Biochemist: The target is a restriction endonuclease domain-containing protein from Cyanophyceae.

Target sequence: MVLWPLKNCPEYWFKVLQTFGLEYPNYKMLAQAKSGNRYIVWYPDSLGIDVGQEVLIDFNDDSWRTIDNPRNGKKSDIAKVSKVN

Starting minibinder: MSESDKKRAKRIREKFEQYKDDFRPVLKKAGLDVDDLGEDIHASIGLGNVEEAQEIMREIEELLRKSQS

Backbone model:
């Protein structure tokens, strides 16, 4: 059975550096890649994330697609991303 | 992204994934993690910053060339 490439869905861990709560209609967080690069991420669904934890972000279709909080299984689509230098 | 930028992004992603396992030992010798660079490539492409992704790929290719000389 060939599992690759049933779905090309690269996923990467990001560390939650800060949460900003709800900026209607989206929640907002500051996330850091393993490289140290930082991104502001807006998402419409509550994730219950805490500063210092890691979340999994899915890059399907060459896009920032979803955030998964592995601690509680909550997921959200991503509405917008901005790189912070 | 423009149609031209989408084609470039696809080429960068495909080349990276095709040669990732060949890049891994070269990058490790330089103190770099290929999966961390993959994260940056995908994050850059996802923001439409194809030039940044291409720059990362060029740096990987330069390290590979140095390791083969």
């Amino acid at each position: 059975m060939v599992l690759w490439p049933l779905k090309n869905c690269p996923e990467y861990w990001f560390k939650v550096l800060q949460t900003f709560g709800l900026e209607y209609p989206n929640y907002k967080m500051l996330a850091q890649a393993k490289s140290g690069n930082r991104y502001i991420v807006w998402y419409p669904d509550s994730l219950g994330i805490d500063v210092g934890q890691e979340v999994l972000i899915d890059f399907n279709d060459d896009s920032w697609r979803t955030i998964d909080n592995p601690r509680n299984g909550k997921k959200s689509d991503i509405a917008k991303v901005s790189k912070v230098n | 992204m423009s149609e031209s930028d989408k084609k470039r992004a696809k080429r960068i992603r495909e080349k990276f994934e095709q040669y990732k396992d060949d890049f891994r030992p070269v990058l490790k010798k330089a103190g770099l993690d290929v999966d961390d660079l993959g994260e940056d490539i995908h994050a850059s492409i996802g923001l439409g910053n194809v030039e940044e992704a291409q720059e990362i790929m060029r740096e990987i290719e330069e390290l590979l060339r140095k390791s083969q000389s």

Structural biologist: Every structure and outcome here is a computed prediction, with no measurement behind it.

Biochemist: Take tyrosine in place of the binder's Gly38, which grazes target Tyr12. Would this variant outcompete the starting design?

Structural biologist: No, it is predicted to lose. The ring also only grazes Tyr12, and binder Glu39 loses its hydrogen bond to the backbone of target Lys34, so the bulk may disturb its neighbor. Gly38 stays.

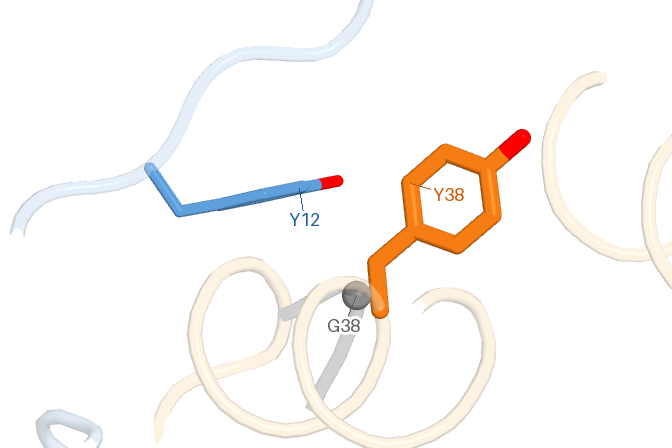
Tyrosine in place of Gly38 near target Tyr12, with the old side chain gray, the new one orange and target residues blue. Here and below, any dashes link polar atoms that lie close in one sampled model; some don't hold up in repeat predictions, and the text doesn't count them.

Biochemist: Binder Glu52, on helix 3, forms a salt bridge with target Lys83. Is aspartate in its place bad news for binding?

Structural biologist: Yes, the prediction is worse. Aspartate keeps the charge but hardly reaches Lys83, probably because it is one carbon shorter.

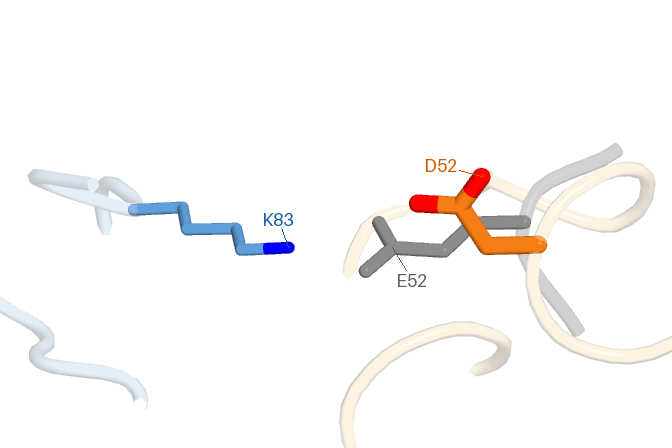
Aspartate in place of Glu52, with target Lys83.

Biochemist: Combine that aspartate with serine in place of Asp35 and leucine in place of Ala43. Asp35 skims target Tyr12, while Ala43 nestles against target Tyr39, Phe59 and Trp64, its backbone hydrogen-bonding to Trp64. Does the modelled complex tighten or loosen?

Structural biologist: It loosens greatly, and the binder cannot be placed reliably. This variant alone cannot divide the blame among the substitutions.

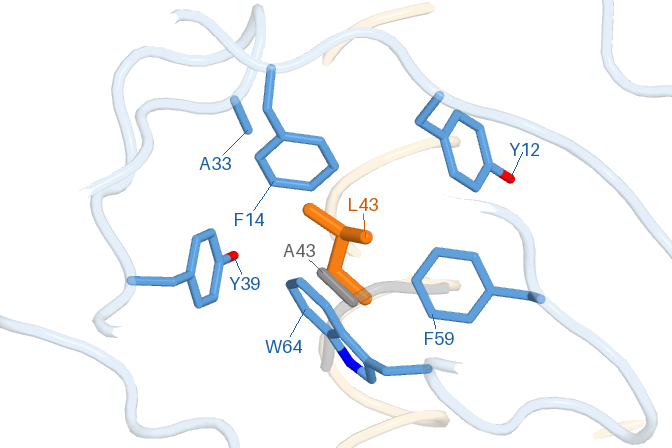
Leucine in place of Ala43 in the combined variant, with target residues including Tyr39, Phe59 and Trp64.

Biochemist: Would leucine in place of Ala43 alone, against those same aromatic residues, outcompete the starting design?

Structural biologist: No, it is expected to lose badly, again with no dependable placement. The aromatic cluster probably has room for a methyl group but not for leucine. The starting sequence remains the working design.

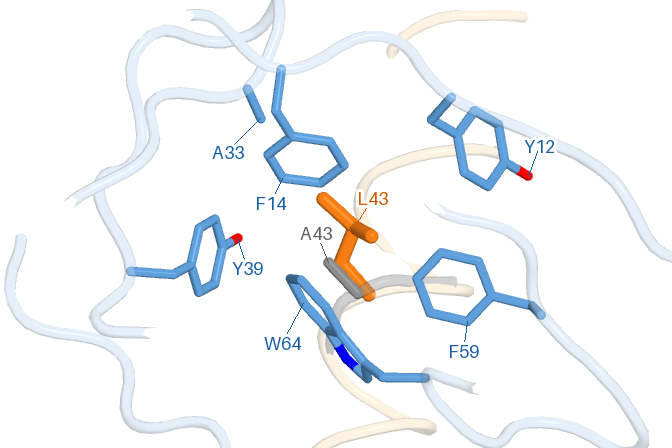
Leucine alone in place of Ala43, with target residues including Tyr39, Phe59 and Trp64.

Biochemist: Binder His42, on helix 2, rests against target Pro10, Tyr12 and Phe59. Is tyrosine in its place bad news?

Structural biologist: No, it's good news for predicted binding. Tyrosine meets the same residues, and its larger ring may cover this nonpolar patch better. Tyr42 joins the working design.

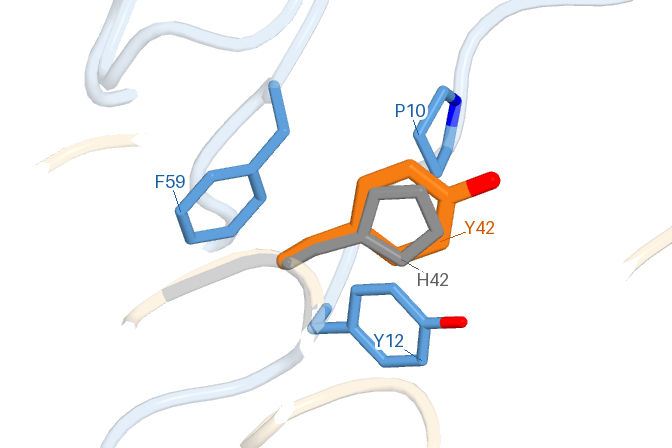
Tyrosine in place of His42, with target Pro10, Tyr12 and Phe59.

Biochemist: Binder Glu39 lies against target Tyr12, Phe14 and Ala33 and hydrogen-bonds to the Lys34 backbone. Does glutamine in its place tighten or loosen the modelled complex?

Structural biologist: It tightens it greatly. Glutamine keeps those contacts and adds a hydrogen bond to the backbone of target Trp13. The likely reason is that its amide can donate as well as accept, whereas a carboxylate only accepts. Gln39 is carried forward.

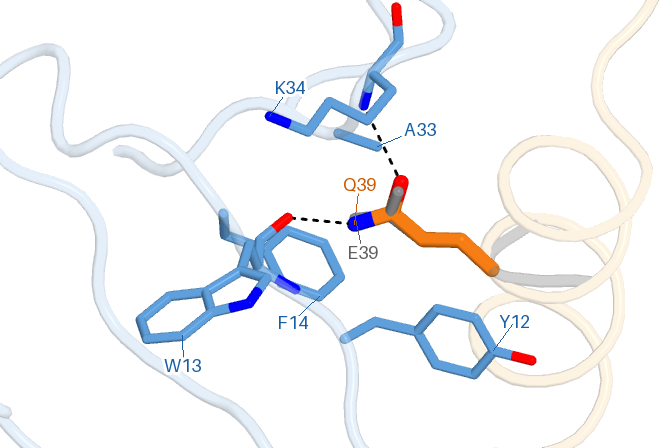
Glutamine in place of Glu39, with target Tyr12, Trp13, Phe14, Ala33 and Lys34.

Biochemist: Would phenylalanine in place of Glu52, the partner of target Lys83, outcompete the working design?

Structural biologist: No, it is predicted to fall far behind. Phenylalanine finds no lasting contact, and the missing salt bridge probably contributes. Elsewhere, binder Met1 replaces binder Arg13 in packing against target Asp62.

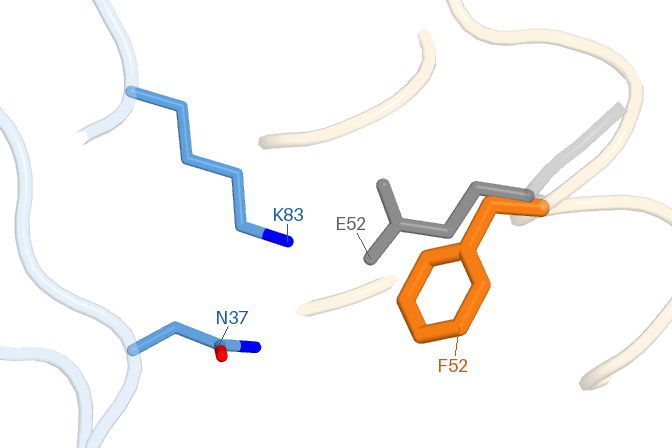
Phenylalanine in place of Glu52, with target Asp-free neighbors Asn37 and Lys83.

Biochemist: Is histidine in place of that same salt-bridging Glu52 bad news?

Structural biologist: Yes, predicted binding weakens. Histidine makes no stable target contact, presumably because it offers the lysine no negative charge. Glu52 stays.

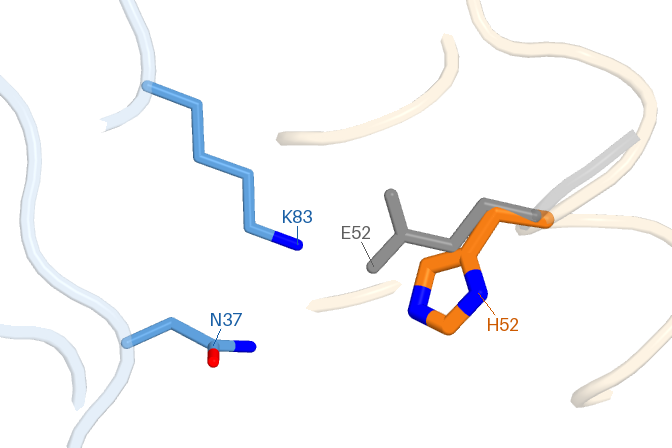
Histidine in place of Glu52, with target Asn37 and Lys83.

Biochemist: Does valine in place of Tyr42, which covers target Pro10, Tyr12 and Phe59, tighten or loosen the modelled complex?

Structural biologist: It loosens it greatly. Valine still meets Tyr12 and Phe59 but loses Pro10, and seems too short to span the patch.

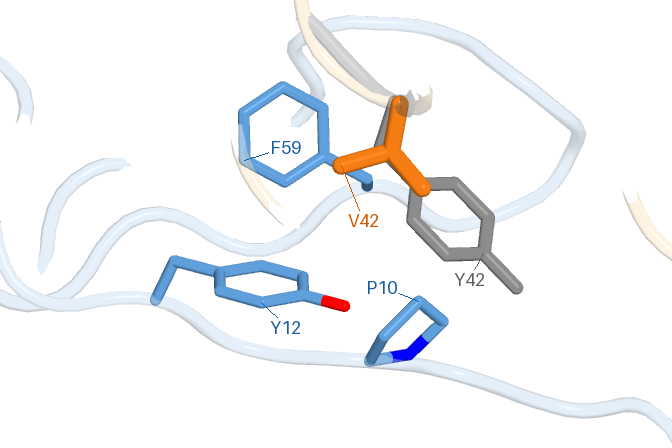
Valine in place of Tyr42, with target Pro10, Tyr12 and Phe59.

Biochemist: Binder Asp35, on helix 2, only brushes target Tyr12. Would tryptophan in its place outcompete the working design?

Structural biologist: No, it is expected to lose. Tryptophan does settle against Tyr12, but binder Asp40 loses its hydrogen bond to target Asn37. Accommodating the large ring may cost more than its contact gains.

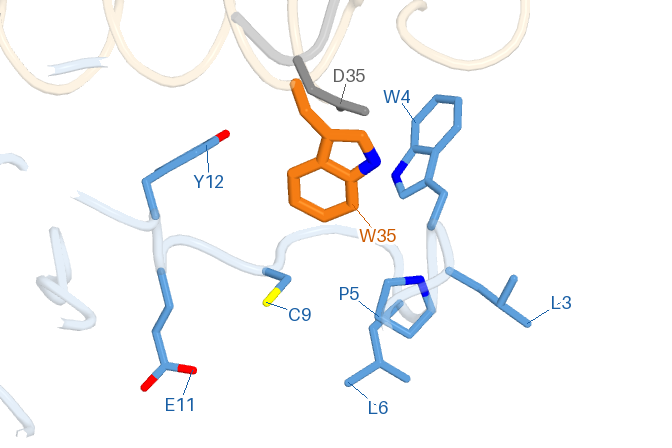
Tryptophan in place of Asp35, with target residues including Trp4, Glu11 and Tyr12.

Biochemist: Is arginine in place of Tyr42, on the target's Pro10, Tyr12 and Phe59 patch, bad news?

Structural biologist: Yes, very bad in the prediction. Arginine reaches the same residues, but binder Asp40 loses its bond to target Asn37, and binder Ala43 its packing with target Phe59. Binder Arg13 shifts its packing from target Asp62 to Asp61, forming a salt bridge there, while binder Met1 meets Asp62. A flexible, charged side chain probably suits this nonpolar patch poorly. Tyr42 stays.

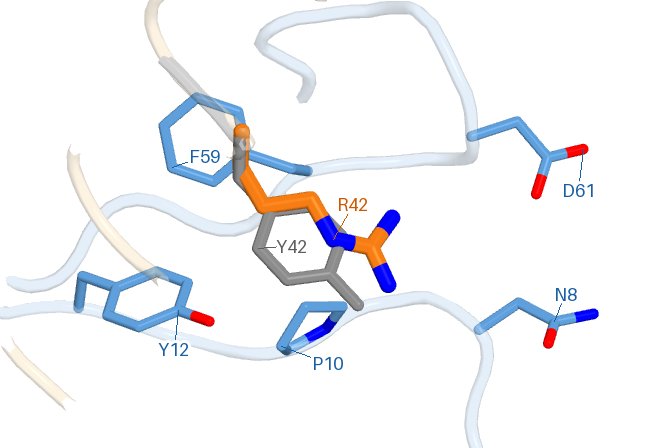
Arginine in place of Tyr42, with target residues including Pro10, Tyr12, Phe59 and Asp61.

Biochemist: Consider methionine in place of Ile60 and alanine in place of Ser67, on helix 3, plus asparagine in place of the terminal Ser69. None of the originals touches the target consistently. Does the modelled complex tighten or loosen?

Structural biologist: It tightens, and all three enter the working design. The new residues make no lasting target contact either, so contacts don't explain the gain, and no single substitution can be credited.

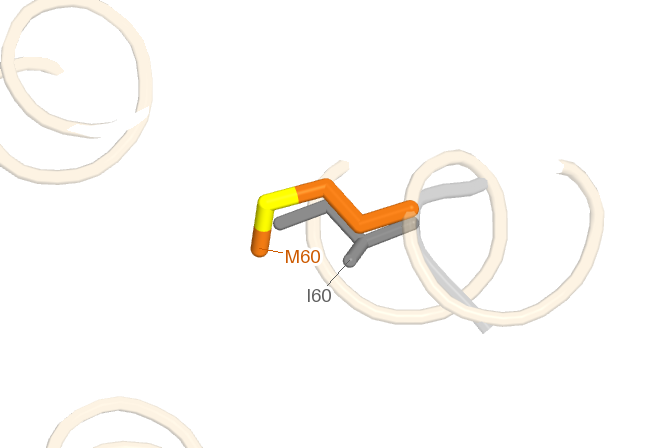
Methionine in place of Ile60, with no target residue close enough to draw.

Biochemist: Binder Gln39 contacts target Tyr12, Phe14 and Ala33 and bonds to the Trp13 and Lys34 backbone. Would asparagine in its place outcompete the working design?

Structural biologist: No, it is predicted to lose. Both hydrogen bonds and the Ala33 contact disappear, and binder Asp36 stops leaning on target Lys34. The amide apparently needs glutamine's reach.

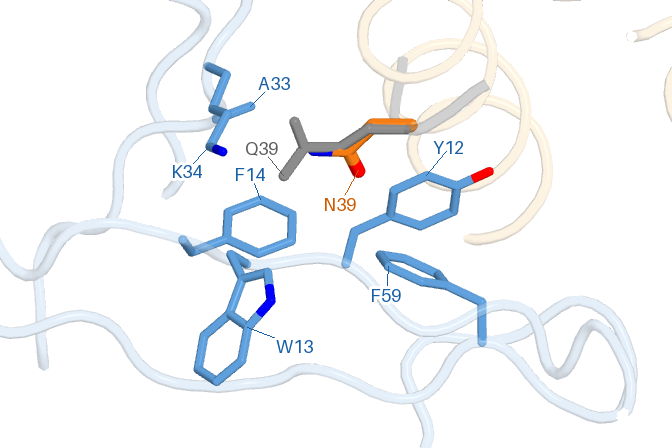
Asparagine in place of Gln39, with target residues including Trp13, Ala33 and Lys34.

Biochemist: Take alanine in place of Tyr42, leucine in place of Ile45 and lysine in place of Glu52. The originals contact the target's Pro10 patch, Asp62 and Lys83, respectively. Is the combination bad news?

Structural biologist: Yes, predicted binding drops. Ala42 misses Pro10, Leu45 only skims Asp62, Lys52 loses the salt bridge, and binder Ala43 loses its packing with target Phe59. Any of these could contribute. The contacts don't explain why the drop is milder than with valine alone at 42.

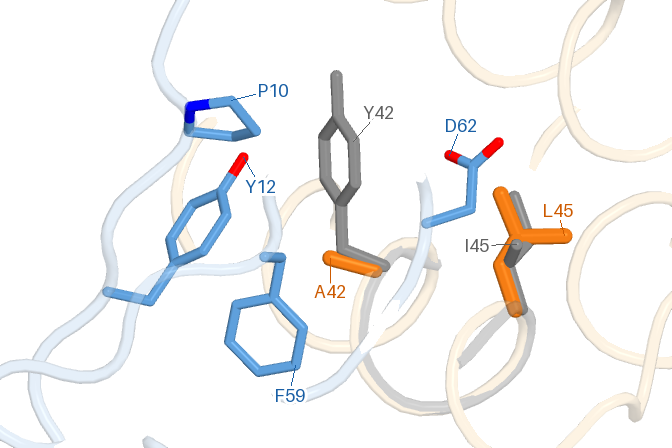
Alanine in place of Tyr42 and leucine in place of Ile45, with target Pro10, Tyr12, Phe59 and Asp62.

Biochemist: Binder Gly46, on helix 2, lightly touches target Asp62, Ser63 and Trp64. Does tryptophan in its place tighten or loosen the modelled complex?

Structural biologist: It loosens it greatly, leaving no trustworthy bound arrangement. The helix probably passes too close to the target here to admit a large ring.

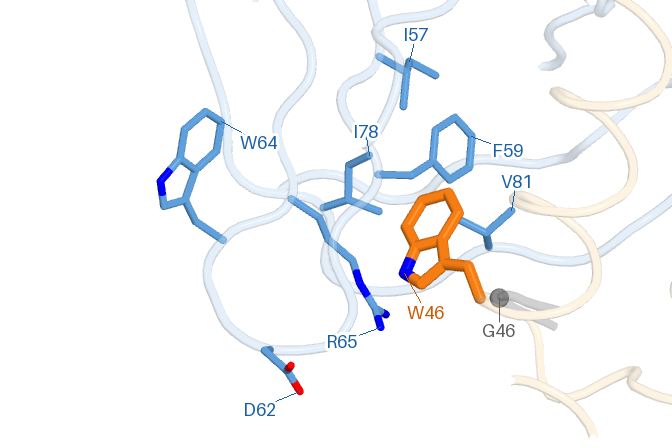
Tryptophan in place of Gly46, with target residues including Phe59, Asp62 and Trp64.

Biochemist: Would threonine in place of Asp35, which grazes target Tyr12, outcompete the working design?

Structural biologist: Plausibly not; they look evenly matched in the prediction. Threonine rests against Tyr12 but, as with tryptophan, that contact brings no net gain. Asp35 stays.

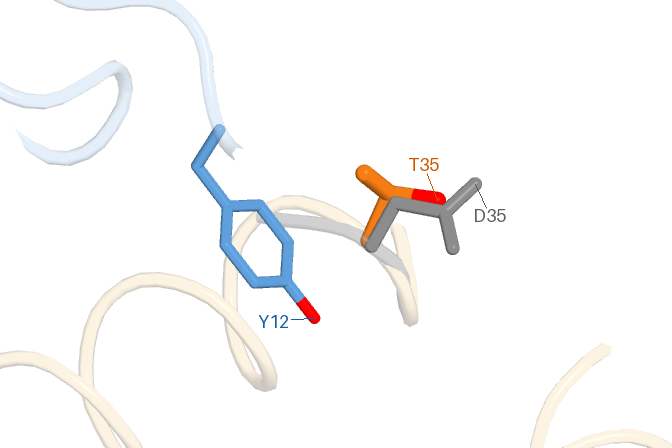
Threonine in place of Asp35, with target Tyr12.

Biochemist: Which design is best overall?

Structural biologist: The working design with Gln39, Tyr42, Met60, Ala67 and Asn69. It is predicted to bind far better than the start, and its interface is confidently modelled.

Final sequence: MSESDKKRAKRIREKFEQYKDDFRPVLKKAGLDVDDLGQDIYASIGLGNVEEAQEIMREMEELLRKAQN

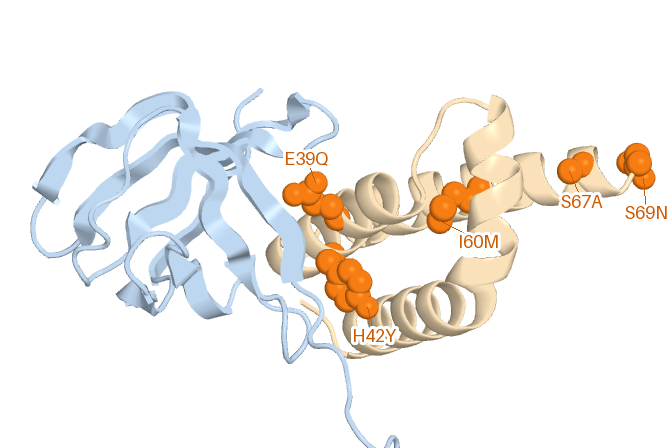
The final complex, with the target pale blue, the binder pale orange and side chains that differ from the start as orange spheres.

Biochemist: What does this target want from a binder?

Structural biologist: The predictions favor a closely fitting helix 2. That means glutamine at 39 to reach the target's Trp13 and Lys34 backbone, tyrosine at 42 across target Pro10, Tyr12 and Phe59, and small residues at 43 and 46 beside target Trp64. On helix 3, they favor glutamate at 52, with both the charge and the length to pair with target Lys83.

The modelled interface also uses binder Arg13 and Ile45 against target Asp62, binder Asp36 and Asp40 along target Lys34, Ser35 and Asn37, and binder Leu47 against target Tyr39, Val81 and Lys83, though no variant isolates their preferences.

The predictions argue against bulk at binder positions 35, 38, 43 and 46, shorter side chains at 39 and 52, valine or arginine at 42, and giving up the negative charge at 52.